Student: The target is a DUF433 domain-containing protein from a Chloroflexota bacterium: MVATAVHEHRYVHEVPGVNGGYPVVRGTRTPVRSIVEIFRQLDDFDRTAAYFSHLSPEQVRDALEYYIVHPERVDEDQRLNQAAWRRLTGR

The starting nanobody, numbered sequentially along its chain, is: EVQLQASGGGLVQAGGSLRLSCAASGSDIPYYNMAWYRQSPGKERELVAKSVLGELTYADSVKGRFTISNDAAKNTVDLQMNSLKPEDTAVYYCNARDLFTSSTENSEGNVWGQGTQVTVSS

Tutor: Every structure and outcome here is a computed prediction, with no lab measurement behind it.

Student: Does Y31→L + R97→V improve predicted binding over the starting design?

Tutor: No, predicted binding declines. In CDR3, R97 forms a salt bridge and a backbone hydrogen bond with the target's D43, and valine makes neither. In CDR1, Y31 rests against the target's I68, which leucine only grazes. The binder's N33 also loses its hydrogen bond to D43. Either substitution could be responsible.

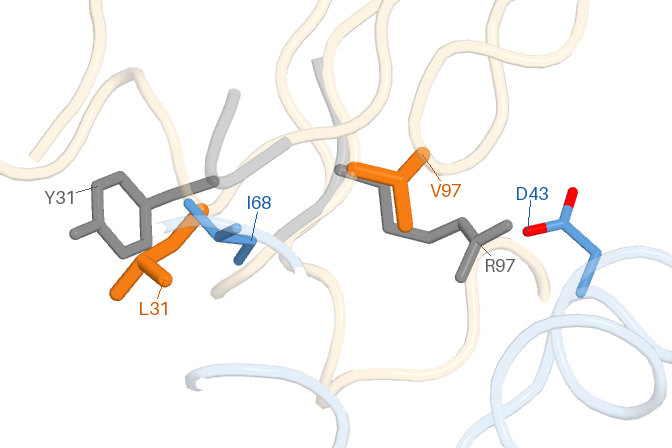
Y31→L + R97→V beside the target's D43 and I68, with old side chains gray, new ones orange and target residues blue. Dashes in these pictures mark polar contacts in a single prediction; the text counts only contacts that most of the models share.

Student: Is S102→L + E105→Q predicted to bind more strongly?

Tutor: No, it appears to bind more weakly. CDR3 position 102 trades a hydrogen bond to the target's D46 for nonpolar contact with F45, while the binder's F100 loses F45 and R97 loses its bond to D43's backbone. Leucine may be unsettling the loop. Neither residue at 105 makes steady contact.

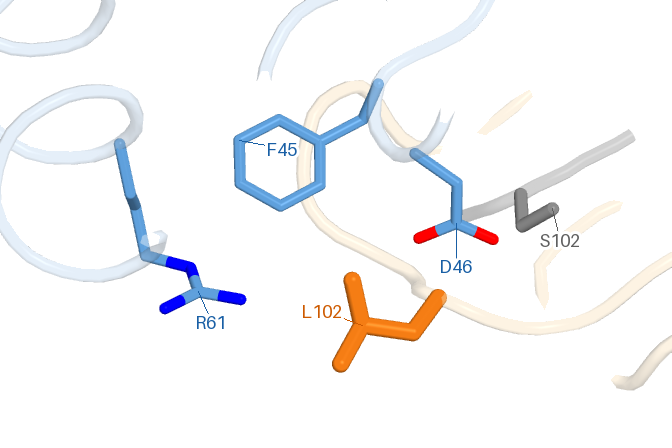
S102→L near target F45, D46 and R61, with the old binder laid onto the new pose.

Student: Evaluate P30→D + R97→S: better, worse or equivalent?

Tutor: A worse binder, by prediction. Serine is short and uncharged, and R97's bonds to the target's D43 disappear. That loss plausibly outweighs a new backbone hydrogen bond from the binder's S103 to D46. CDR1 position 30 only brushes the target's I68 either way.

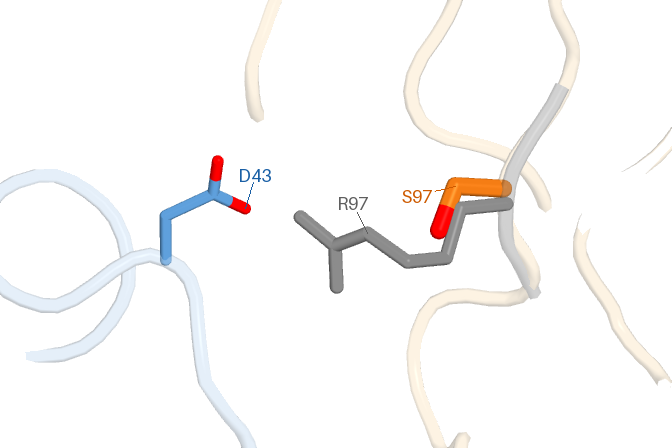
R97→S and the target's D43.

Student: Does L53→E + R97→K improve predicted binding?

Tutor: No, it falls sharply, and the mutant has no reliable modelled placement. In the parent, CDR2's L53 lies against the target's F39, R40 and Y67. A carboxylate probably suits that largely nonpolar patch poorly, and lysine keeps arginine's charge without its hydrogen-bonding geometry.

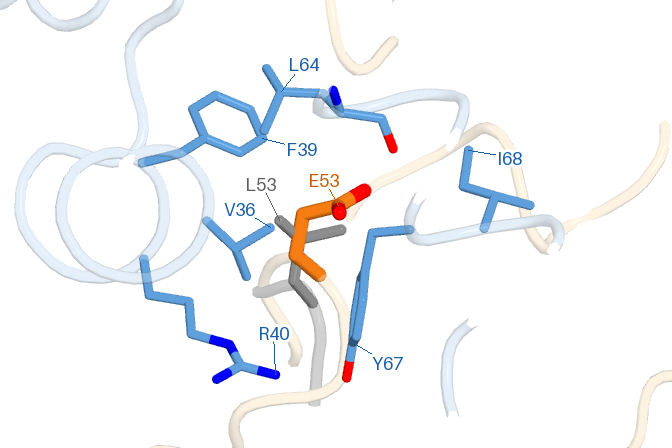
L53→E among target V36, F39, R40, L64, Y67 and I68.

Student: Is L53→A + S102→N predicted to bind more strongly?

Tutor: No, it appears far weaker. Alanine keeps the target's F39 and Y67 and the backbone hydrogen bond to R40, but no longer packs against R40. N102 loses the bond to the target's D46, and R97 again lets go of D43's backbone. Both sites may contribute.

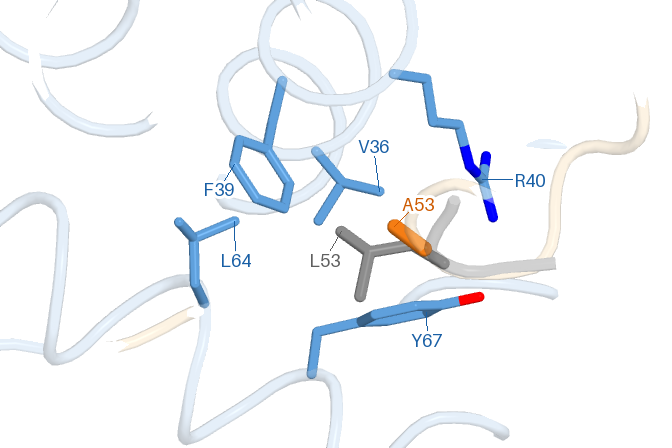
L53→A among target V36, F39, R40, L64 and Y67.

Student: Evaluate V52→Y + R97→Y.

Tutor: A much worse predicted binder, whose position on the target is uncertain. CDR2's V52 sits against the target's F39 and D43, where a ring may not fit, and tyrosine at 97 removes a positive partner for D43.

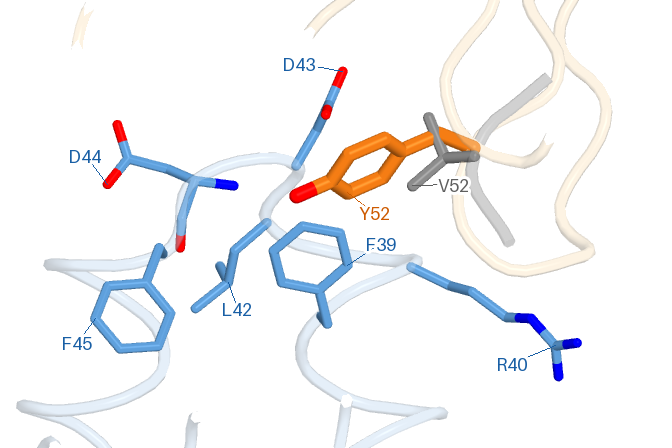
V52→Y laid onto the parent's pose, near target F39, R40, L42, D43, D44 and F45.

Student: Does L99→M + T101→V improve predicted binding?

Tutor: Yes, it improves, and this mutant becomes the parent. In CDR3, flexible methionine keeps leucine's contacts with the target's F39 and I68 and also reaches L64. Position 101 has no steady contact before or after, but could influence the loop, so neither substitution earns sole credit.

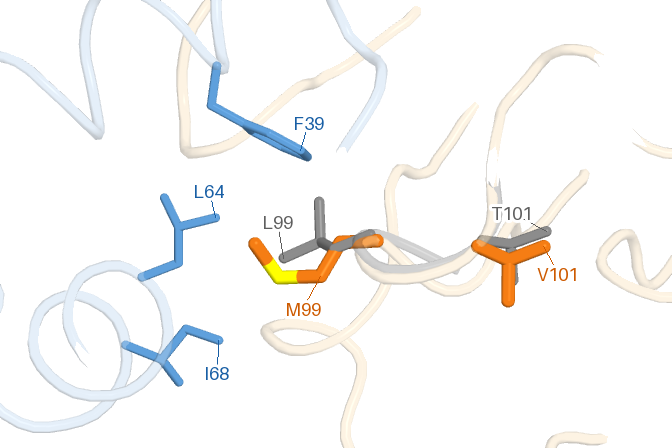
L99→M + T101→V with target F39, L64 and I68.

Student: Is L53→N + S103→Q predicted to bind more strongly?

Tutor: No, it appears much weaker. Asparagine retains the backbone bond to the target's R40 but loses the packing there, and puts a polar amide beside F39 and Y67. Glutamine gives up S103's hydrogen bond to the target's D44, and the binder's M99 slips off L64.

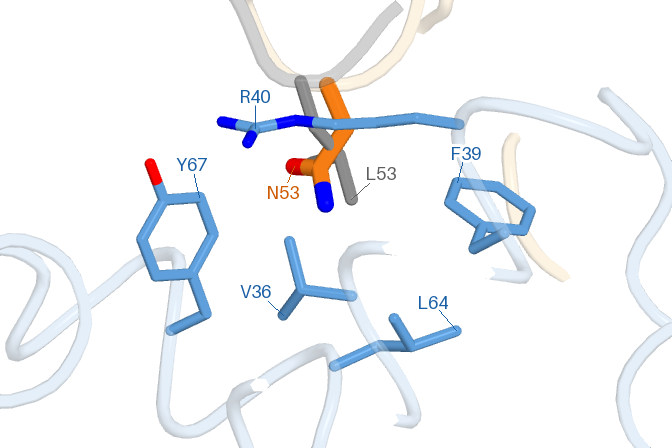
L53→N among target V36, F39, R40, L64 and Y67.

Student: Evaluate P30→V + F100→V.

Tutor: Far worse in the prediction. CDR3's F100 spans the target's F45, R61, L64 and E65, and the smaller valine misses F45. The binder's M99 loses L64, though L53 gains V36. Since position 30 still only skims I68, the missing ring is the likelier cause.

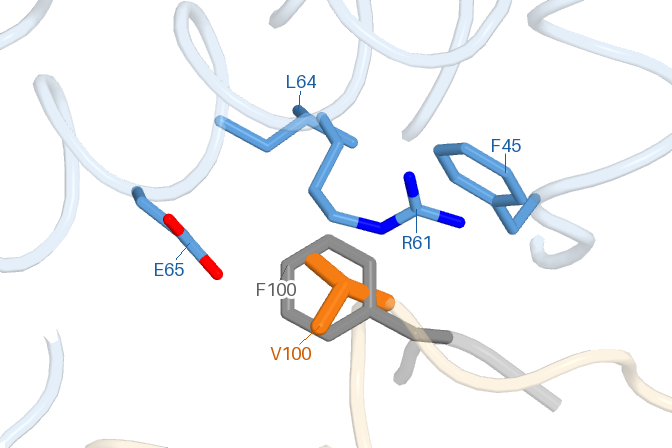
F100→V with target F45, R61, L64 and E65.

Student: Does P30→S + L56→P improve predicted binding?

Tutor: Yes, it improves, and both substitutions carry forward. The contacts don't explain why: position 30 still grazes the target's I68, and CDR2 position 56 has no steady contact. Removing one proline and adding another might alter loop shape.

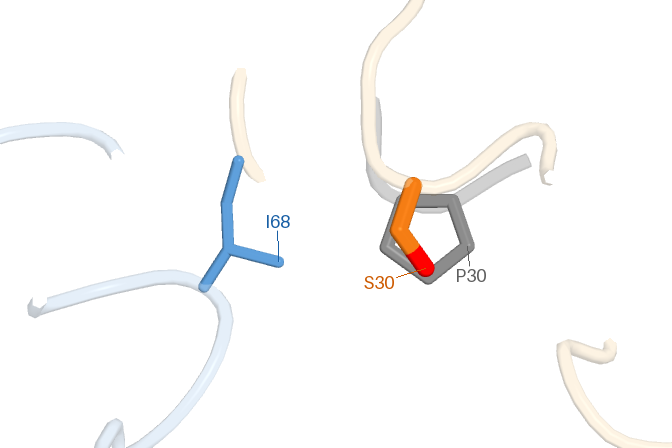
P30→S near the target's I68.

Student: Is N33→T + M99→I predicted to bind more strongly?

Tutor: Yes, it appears stronger, making it the new parent. CDR1's T33 keeps asparagine's hydrogen bond to the target's D43 and now packs against D43 instead of F39. Isoleucine retains F39 but gives up L64 and I68, so a long reach from 99 seems dispensable.

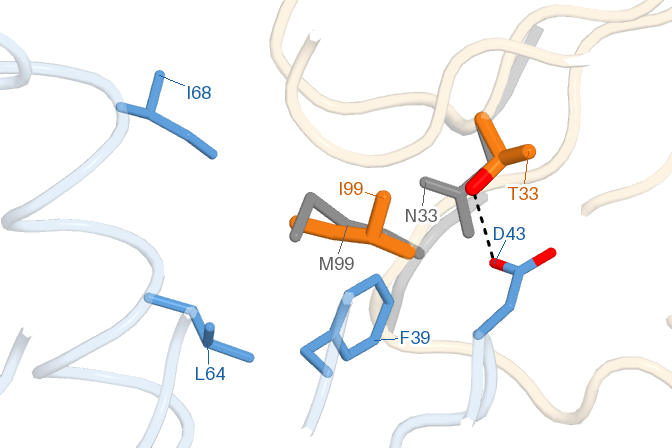
N33→T + M99→I with target F39, D43, L64 and I68.

Student: Evaluate T33→K + S102→R.

Tutor: A far worse predicted binder, despite new salt bridges from K33 to the target's D43 and from R102 to D46, which S102 only brushes in this parent. The binder's R97 loses its own bridge to D43, V52 loses contact with D43, and S103 loses its backbone bond to D44. The long newcomers seem to disrupt an existing network.

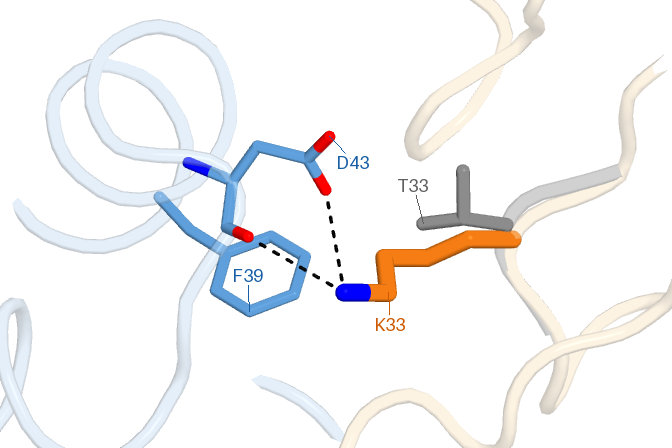
T33→K with target F39 and D43.

Student: Does Y31→W + L53→F improve predicted binding?

Tutor: No, it is on a par, so the parent stays. W31 adds the target's E65 alongside I68, F53 adds L64 and I68 to leucine's contacts, and R97 regains D43's backbone. Larger rings seem tolerated here, without any net gain.

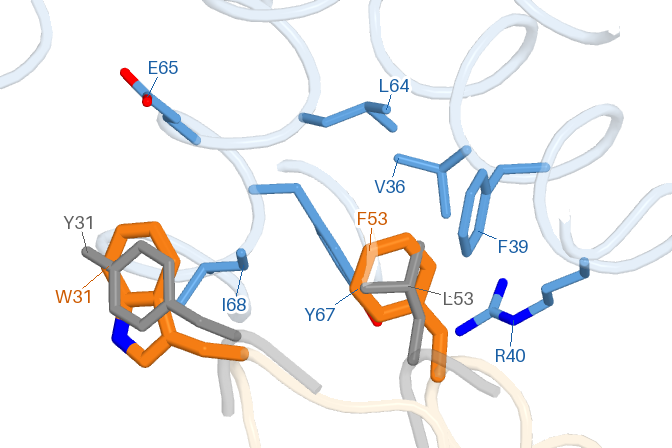
Y31→W + L53→F with target V36, F39, R40, L64, E65, Y67 and I68.

Student: Is T33→N + V52→I predicted to bind more strongly?

Tutor: No, it appears weaker. Asparagine still hydrogen-bonds to the target's D43 but lacks threonine's packing. I52 keeps valine's contacts with F39, R40 and D43 and adds a backbone bond to R40. This hints that threonine helps, although isoleucine's extra bulk could also be the cost.

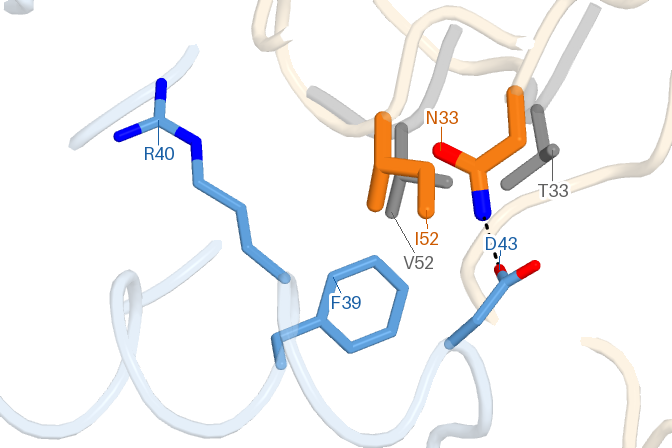
T33→N + V52→I with target F39, R40 and D43.

Student: Evaluate L53→Y + F100→V.

Tutor: Predicted to be much worse. Y53 adds packing and a hydrogen bond with the target's L64, and R97 regains D43's backbone. However, V100 loses the target's E65, and the binder's S103 loses its backbone bond to D44. Both mutants with V100 fall steeply, which points to that position without clearing tyrosine.

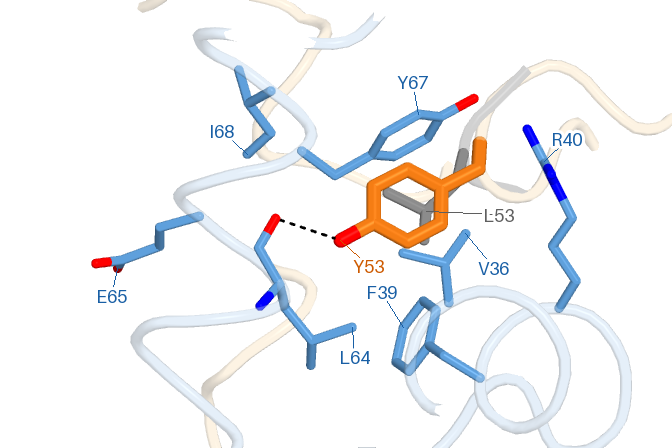
L53→Y among target V36, F39, R40, L64, E65, Y67 and I68.

Student: Does S30→N + I99→V improve predicted binding?

Tutor: No, it is comparable, and neither substitution is kept. Valine touches the target's F39 as isoleucine does, position 30 stays at the fringe of I68, and the binder's L53 and F100 pick up I68. A smaller branched side chain apparently suffices at 99.

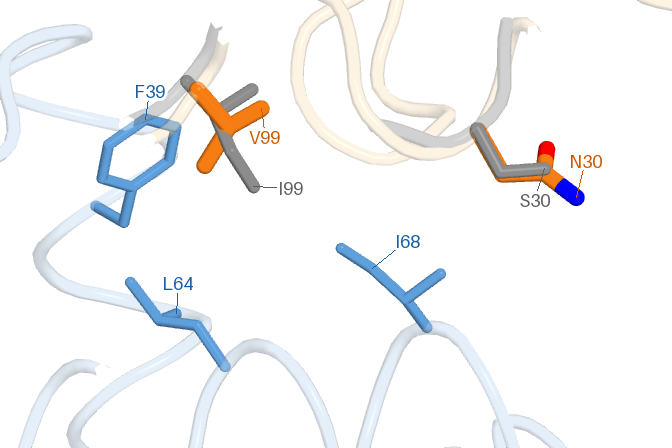
S30→N + I99→V with target F39, L64 and I68.

Student: Which design is best overall?

Tutor: The one carrying P30→S + N33→T + L56→P + L99→I + T101→V. It is predicted to bind far better than the start, with a confidently modelled interface.

Its sequence is: EVQLQASGGGLVQAGGSLRLSCAASGSDISYYTMAWYRQSPGKERELVAKSVLGEPTYADSVKGRFTISNDAAKNTVDLQMNSLKPEDTAVYYCNARDIFVSSTENSEGNVWGQGTQVTVSS

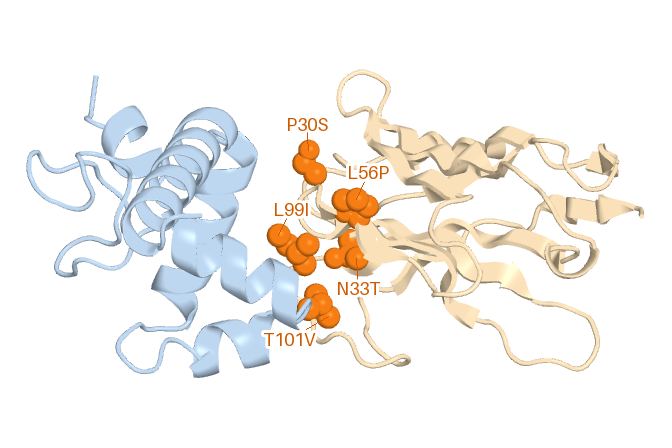
The final complex, with the target pale blue, the binder pale orange and side chains that differ from the start as orange spheres.

Student: What does this target want from a binder?

Tutor: The predictions favor a polar network around the target's D43, with salt bridges from the binder's K50 and R97 and a hydrogen bond from compact T33. Nearby, S103 bonds to the target's D44, and E55 pairs with R40. K50 and E55 are never varied, so their importance is untested.

They also favor nonpolar cover for the target's helices: valine at 52 and isoleucine or valine at 99 against F39, leucine or phenylalanine at 53 against V36, F39, R40 and Y67, an aromatic at 31 against I68, and phenylalanine at 100 across F45, R61, L64 and E65. The best design also carries S30, P56 and V101, whose roles the contacts leave open.

Because substitutions come in pairs, individual blame is tentative. Still, the predictions argue against replacing R97, shrinking F100, enlarging 52, 102 or 103, making 53 tiny or polar, and crowding D43 with another long positive side chain.